Target, a bacterial peptidase M28 domain-containing protein: MVKMPGKSHRGPLPPLTPEEKRLSERLREHVLVLAGQIGERNLVNYHGLQDAAQYVGDRLRESGLKVNEQSVLIEGRTVVNLEGVLEGKAAPDEIVIIGAHYDSAPGTPGANDNATGVAALLELARAFAKAQPERTLRFVAFTNEEPPHFQGDTMGSMIYARRCRERGEKIVAMLSLETMGCYSDQRGSQHYPAPLDRFYPDTGNFIAFVGNVQSRELVRRAIGTFRKSTRFPSEGVAAPETLTGIGWSDQWSFWQVGYPGIMITDTAPFRYPHYHQPSDTPEKVDYDKLSRVVTGLDHVVTELVRK

Starting binder, a 64-residue minibinder: MKKYTEKQKKALERVMYYFLERSKNLEELNRKADSFAEKSEKFIGKEYADLFREVQKEILKELQ

Co-folded model of the target and the binder:
């Protein structure tokens, strides 16, 4: 459950590379558009949701990916899941999904939750657009993750995952990018649902790899690859989905239809004071540390798309 | 309560009016509102859900 391969990075972070500095600025630009210019984006603030969908779709197309839309009518309003596809070279029928929800909780601009996840998604899509993966790689932006849709039939990722199952698709890994911008070196900055507090640091300076019990090997493979390639603190858990927080993103939808999935998160509900608050604004995000994490996730995705 | 702005209260009023517009009767409205409040408490927090319950009460009073 809590024992993971490799060791978390300890000590000072290395200097940012020129590539990480440029990545940090591009990540910031995405978050400023989604959470600054657009702001609240959900089924009730529908123009914001439509503008965000347009922005994300345009960025995926500009990367050179084939973009598909899954449109659904929910209570009289059309919402869309957006899918950028990079077909696999050797095993195209084996699919790796990288996903992030682009809606925000009512009354929030949703910078960390979840413009940071969308920004990471878009930059990974950009980085992989000219790659030749062995497995098919999909970059999926999900609508309607937040209440009242959360863990229900109108959740965007639930609609998407059910379609994958109905089509008999072989999803070998799903990564949900969820709140990735909050880090602190202060003791006492990190909290946990019991009993996890006994096994993990009280300093919220790490990125977490979170799965259900059935996704344990995916958690271990992802964090193991991250630790080998990345000098950034990391922790991992594979726990029952009923444990508080474990199923609190779009990977939960994939579990419901029998697919392995993990959440990659700063653990915002247990770390981020602005979680689901009107103050979840772009200046709260640590873009430099987000760029380090995204750089490490490039290696994780590279590993997962190998046969 | 003091953690939430007037902006947040107005946003939750929009949620309640959205449910009102899409409900055939008071039973359906309350079911949608209660579901939102319960999920909000579980996945966001008690203070957010309490603010919504305040909004719910105010709007239901206006419908009488």
């Amino acid at each position: 459950m809590v024992k993971m391969p490799g060791k978390s990075h300890r000590g000072p972070l290395p200097p940012l590379t020129p590539e990480e500095k440029r990545l940090s600025e591009r990540l910031r630009e995405h978050v400023l558009v989604l959470a600054g210019q657009i702001g609240e984006r959900n089924l009730v603030n529908y123009h914001g949701l439509q503008d965000a969908a347009q922005y994300v779709g345009d960025r995926l197309r500009e990367s050179g990916l084939k973009v598909n839309e899954q449109s659904v009518l929910i209570e009289g309003r059309t919402v869309v899941n957006l899918e950028g596809v990079l077909e696999g070279k050797a095993a195209p029928d084996e699919i790796v999904i990288i996903g992030a929800h682009y809606d925000s909780a009512p009354g929030t601009p949703g910078a960390n939750d979840n413009a940071t996840g969308v920004a990471a998604l878009l930059e990974l899509a950009r980085a992989f657009a000219k790659a030749q993966p062995e497995r098919t790689l999909r970059f999926v932006a999900f609508t309607n993750e937040e209440p009242p849709h959360f863990q229900g039939d109108t959740m965007g990722s639930m609609i998407y995952a059910r379609r994958c199952r109905e089509r008999g698709e072989k999803i070998v890994a799903m990564l949900s990018l969820e709140t990735m911008g909050c880090y602190s070196d202060q003791r006492g900055s990190q909290h946990y649902p019991a009993p996890l507090d006994r096994f993990y640091p009280d300093t919220g300076n790490f990125i977490a790899f979170v799965g259900n019990v059935q996704s344990r090997e995916l958690v271990r493979r992802a964090i193991g690859t991250f630790r080998k390639s990345t000098r950034f603190p990391s922790e991992g858990v594979a726990a029952p989905e009923t444990l508080t927080g474990i199923g609190w993103s779009d990977q939960w939808s994939f579990w419901q239809v029998g697919y392995p999935g993990i959440m990659i998160t700063d653990t915002a509900p247990f770390r981020y004071p602005h979680y689901h608050q009107p103050s979840d604004t772009p200046e709260k995000v640590d873009y430099d540390k987000l760029s380090r994490v995204v750089t490490g996730l490039d290696h994780v995705v590279t590993e997962l798309v190998r046969k | 309560m003091k953690k939430y702005t007037e902006k947040q209260k107005k946003a939750l009023e929009r949620v309640m009016y959205y449910f009102l517009e899409r409900s055939k009767n008071l039973e359906e409205l309350n079911r949608k509102a209660d579901s939102f409040a319960e999920k909000s408490e579980k996945f966001i927090g008690k203070e957010y859900a309490d603010l919504f319950r305040e909004v719910q009460k105010e709007i239901l009073k206006e419908l009488q």

The site is made almost entirely of target loops. Binder helix 1 lies against target L43, V44, P106 and the charged E40, E75 and R77. Helix 2 crosses target P147 and P148 toward F150, W248 and H276, while binder Y4 and Y48 add hydrogen bonds. All structures and binding effects here are computed, not measured in a laboratory. Each trial modifies the baseline, the best design so far, and all mutations are in the binder.

## Trial 1: Y18F and F19Y

The Y18F/F19Y variant is predicted to outperform the starting design in binding. F18 keeps the tyrosine's packing against target L43, V44, E75 and R77, so the hydroxyl appears dispensable. Position 19 only grazes target P148 with either ring, while binder K39 gains packing there. Neither mutation can be credited alone, and both enter the baseline.

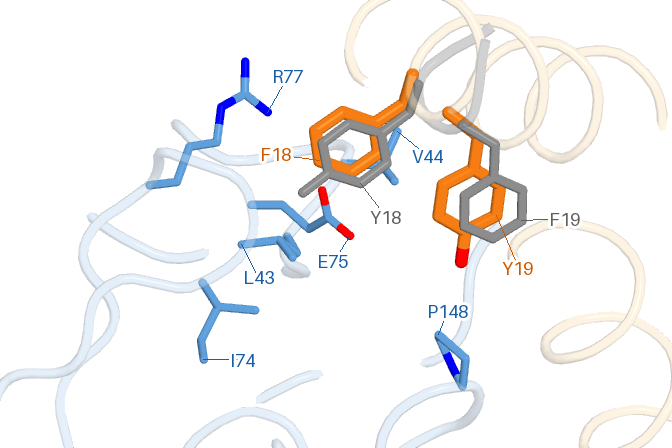
Y18F and F19Y near target L43, V44, E75, R77 and P148, with old side chains gray, new ones orange and target residues blue. The close-ups each come from a single predicted structure, whose polar contacts are dashed; only those that persist from model to model count as bonds in the text.

## Trial 2: R22L and I44V

Per the model, R22L with I44V probably impairs recognition severely, leaving no reliable placement for the binder. Baseline R22 hydrogen-bonds to the backbone of target E75, and I44 rests against target P147 and H276. Leucine removes a like charge near target R77 but cannot make that bond, and valine has less reach. Either loss could be responsible.

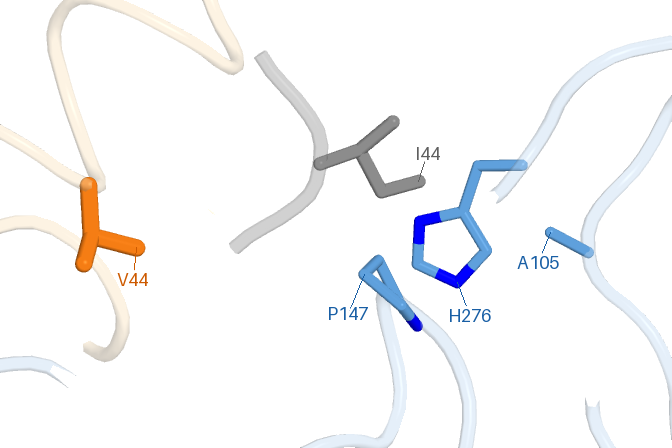
I44V overlaid on the earlier pose, with target A105, P147 and H276.

## Trial 3: K39N

With K39N, predicted affinity falls sharply, and the bound arrangement becomes uncertain. K39 lies along target P147 and P148 and hydrogen-bonds to the backbone of P148 and F150. Asparagine is polar too, but probably too short to do both jobs.

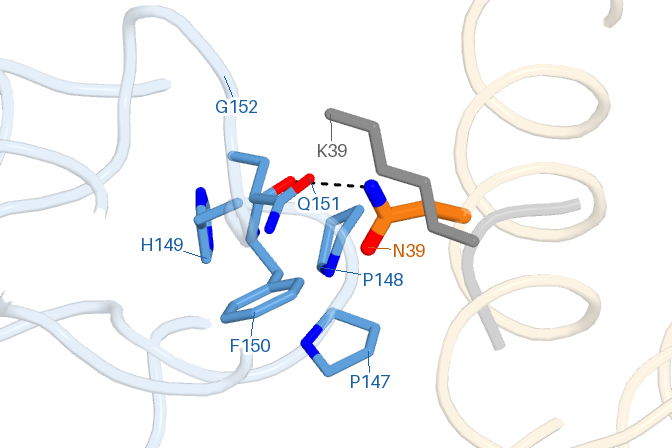
K39N beside the target loop from P147 to G152.

## Trial 4: F43Y and I44P

Our model estimates that F43Y with I44P diminishes binding. Y43 keeps target F150 and W248, leaves Q151, and adds packing against E145, P147, Y275 and H276. P44 trades target P147 for Y275. Binder K39 moves a backbone hydrogen bond from target P148 to Q151. The new contacts bring no net benefit, perhaps because proline strains helix 2.

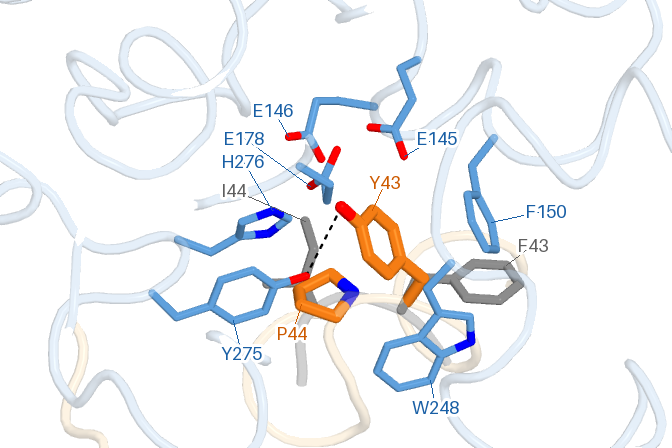
F43Y and I44P among target E145, F150, W248, Y275 and H276.

## Trial 5: Y19R

In predicted binding, the Y19R variant falls far short of the baseline, with no dependable pose. Y19 only brushes target P148, so its contacts do not explain the loss. Phenylalanine and tyrosine are both accommodated, suggesting that a ring here may support the binder's own fold.

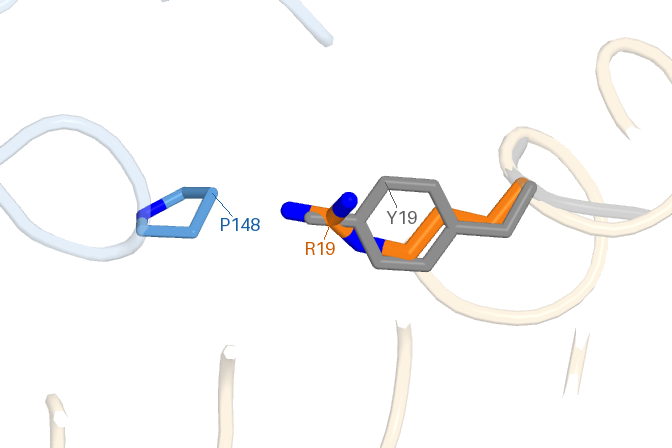
Y19R overlaid on the earlier pose, near target P148.

## Trial 6: Q8E and K39L

Per the model, Q8E with K39L probably damages recognition badly, and no convincing complex forms. Glutamate puts a charge where Q8 touches target P278. Leucine lacks the amine through which K39 bonds to the target backbone. That loss would fit the K39N result, although the two mutations are not separated here.

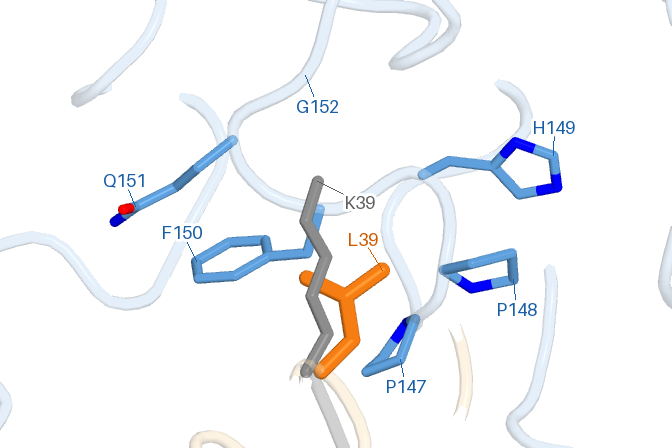
K39L overlaid on the earlier pose, beside target P147 through G152.

## Trial 7: K39F

With K39F, affinity is expected to decrease steeply, and the binder's position is unresolved. A phenyl ring could in principle cover target P147 and P148, but it cannot replace lysine's hydrogen bonds. Hydrophobic bulk alone seems insufficient.

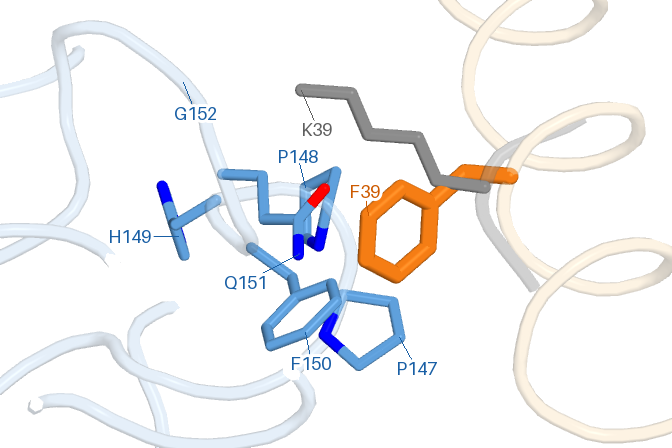
K39F with target P147, P148, F150 and Q151.

## Trial 8: I44Q

Our model estimates that I44Q greatly diminishes binding, and it finds no trustworthy pose. Isoleucine offers a branched, nonpolar surface to target P147 and H276. Glutamine probably places an amide there without partners to repay the loss of water.

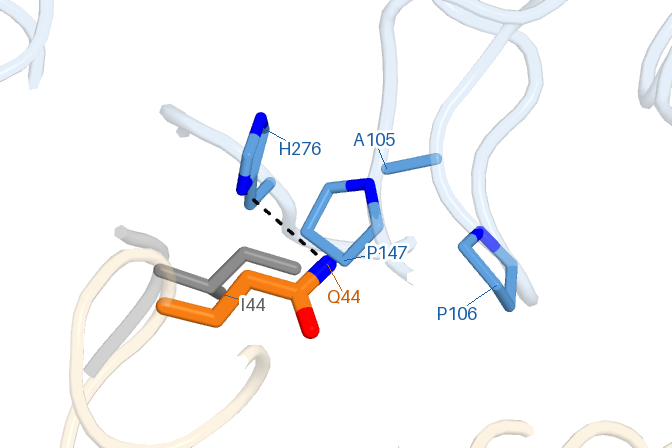
I44Q near target A105, P106, P147 and H276.

## Trial 9: F18M and K42M

The F18M/K42M variant's predicted binding roughly parallels the baseline. M18 retains target L43, V44 and E75 but loses R77. Where K42 skims target W248, M42 packs against F150. Elsewhere, binder A11 and R14 gain contacts while K39 and F43 lose some packing. Gains and losses may cancel, and neither mutation is kept.

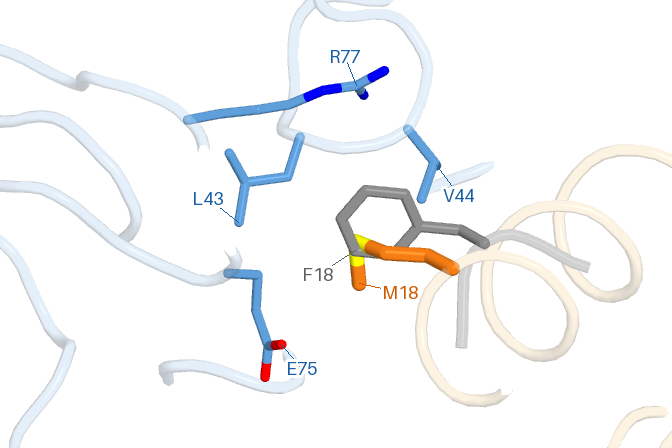
F18M against target L43, V44, E75 and R77.

## Trial 10: Y17N and E62K

Per the model, Y17N with E62K probably enhances recognition. Neither position 17 in helix 1 nor position 62 in helix 3 touches the target consistently, before or after, so contacts do not explain the gain. An indirect effect of surface charge or helix behavior is possible. Both mutations join the baseline.

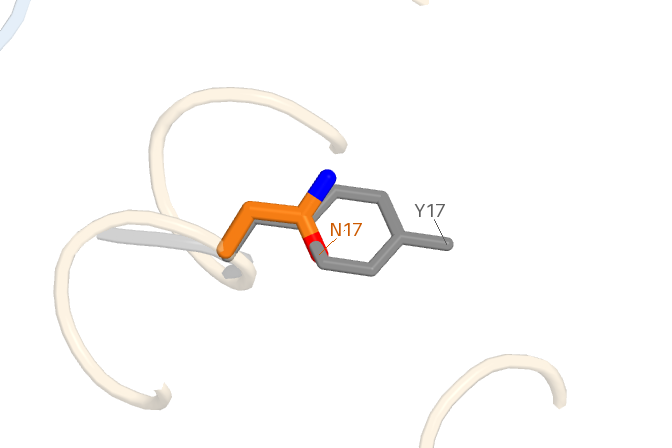
Y17N, with no target residue close enough to draw.

## Trial 11: K32R and F43N

With K32R and F43N, computed affinity drops sharply, and the binder has no well-defined placement. K32 forms a salt bridge with target E75, and F43 sits against target F150, Q151 and W248. Arginine preserves the charge, whereas asparagine gives up the ring. F43N is thus the likelier cause, though it is not tested alone.

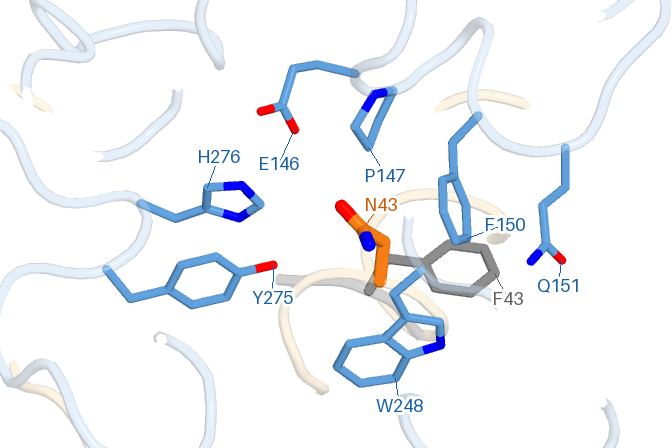
F43N among target P147, F150, Q151, W248 and Y275.

## Trial 12: K32S and S35W

Our model estimates that K32S with S35W weakens binding greatly, yielding no credible complex. Serine cannot maintain K32's salt bridge to target E75. Tryptophan may crowd target P148, which the small S35 only just reaches. Either change could account for the result.

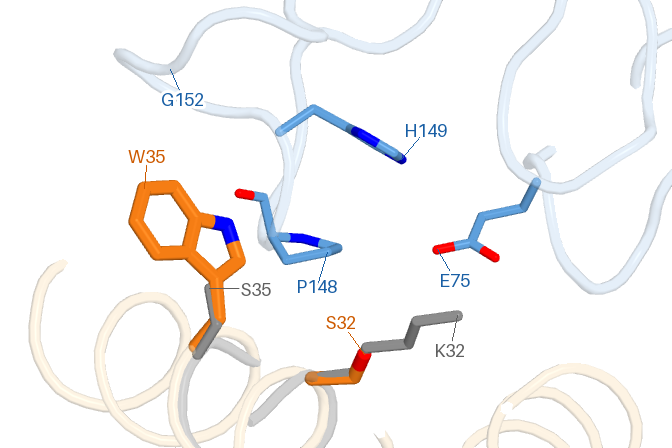
S35W and K32S overlaid on the earlier pose, with target E75, P148, H149 and G152.

## Trial 13: Q8M

The Q8M variant's modelled binding outperforms the baseline. Baseline Q8 packs against target P278, and methionine keeps that contact while also reaching target G107. A flexible, nonpolar side chain plausibly suits this proline and glycine surface better than an amide. Q8M is carried forward.

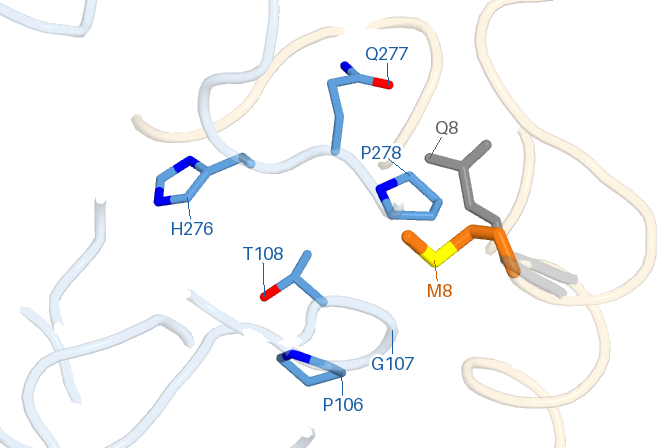
Q8M near target P106, G107, Q277 and P278.

## Trial 14: F18N

Per the model, F18N probably impairs recognition by a wide margin. Asparagine still touches target V44 and hydrogen-bonds to E75, but the ring's packing against L43, E75 and R77 disappears. Binder K32 also loses its salt bridge to E75. The new bond apparently cannot replace the broad nonpolar surface that phenylalanine, tyrosine or methionine supplies.

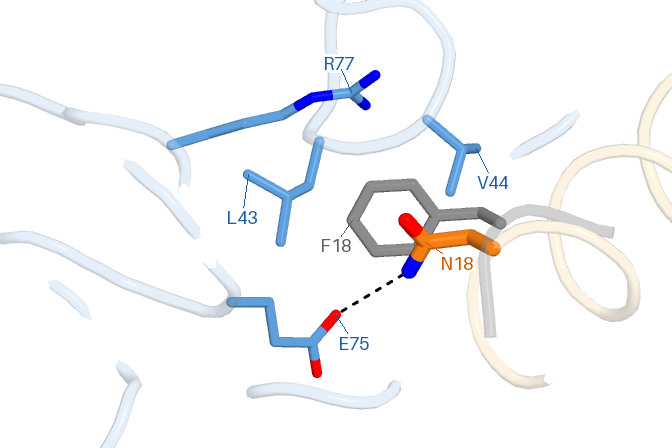
F18N beside target L43, V44, E75 and R77.

## Trial 15: A11G and R14Q

With A11G and R14Q, affinity is predicted to decrease. Position 14 exchanges a salt bridge with target E40 for a hydrogen bond to target N45. Position 11 stays marginal to the interface, and binder M8 gains packing against target Q277. The lost charge pair may matter, and glycine may also loosen helix 1.

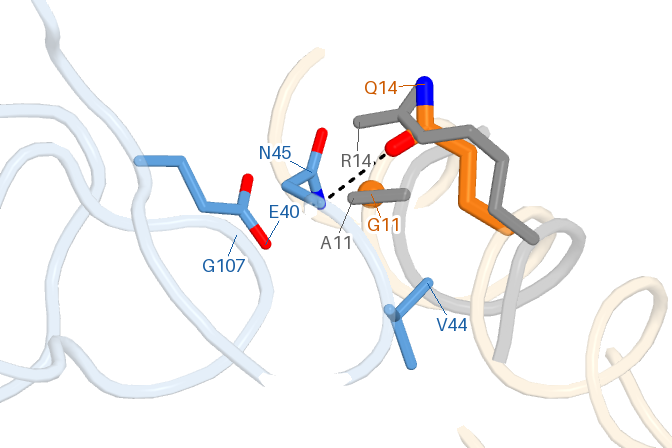
R14Q and A11G with target E40, V44, N45 and G107.

## Trial 16: F36I and K39Y

Our model estimates that F36I with K39Y strongly diminishes binding. F36 spans target P106, P147 and P148, whereas I36 reaches only P148. Y39 makes glancing contact, without lysine's hydrogen bonds to target P148 and F150. Binder Y48 also loses its bond to the target P106 backbone. New packing between binder Y19 and target E75 evidently does not compensate.

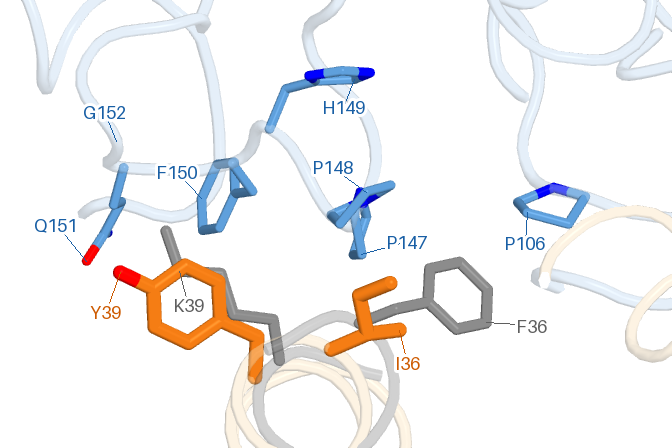
K39Y and F36I near target P106, P147, P148, F150 and Q151.

## The resulting design

The best design comes from trial 13 and carries Q8M, Y17N, Y18F, F19Y and E62K. Its predicted binding is far better than that of the start.

Final sequence: MKKYTEKMKKALERVMNFYLERSKNLEELNRKADSFAEKSEKFIGKEYADLFREVQKEILKKLQ

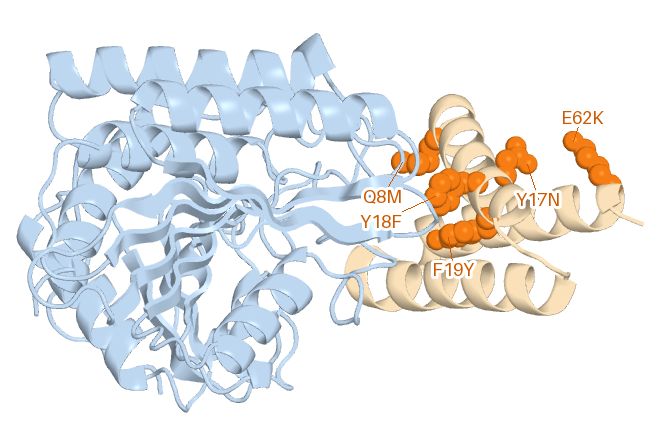
The whole final complex, with the target pale blue, the binder pale orange and side chains that differ from the start as orange spheres.

The predictions favor nonpolar packing against the target's loops: binder M8 against G107 and P278, F18 against L43 and V44, F36 across the prolines, F43 against F150 and W248, and I44 against P147 and H276. Methionine may also serve at position 18. They also favor lysine at 39 to bond with the target backbone, and positive side chains at 14, 22 and 32 facing target E40 and E75. Support for positions 14, 22, 32, 36 and 43 comes only from paired mutations, and the contacts of binder Y4, V15 and Y48 remain untested.

The predictions disfavor polar amides at binder positions 18 and 44, arginine in place of the ring at 19, and short or hydrophobic replacements for K39. More tentatively, they argue against proline at 44, glycine at 11 and a bulky side chain at 35.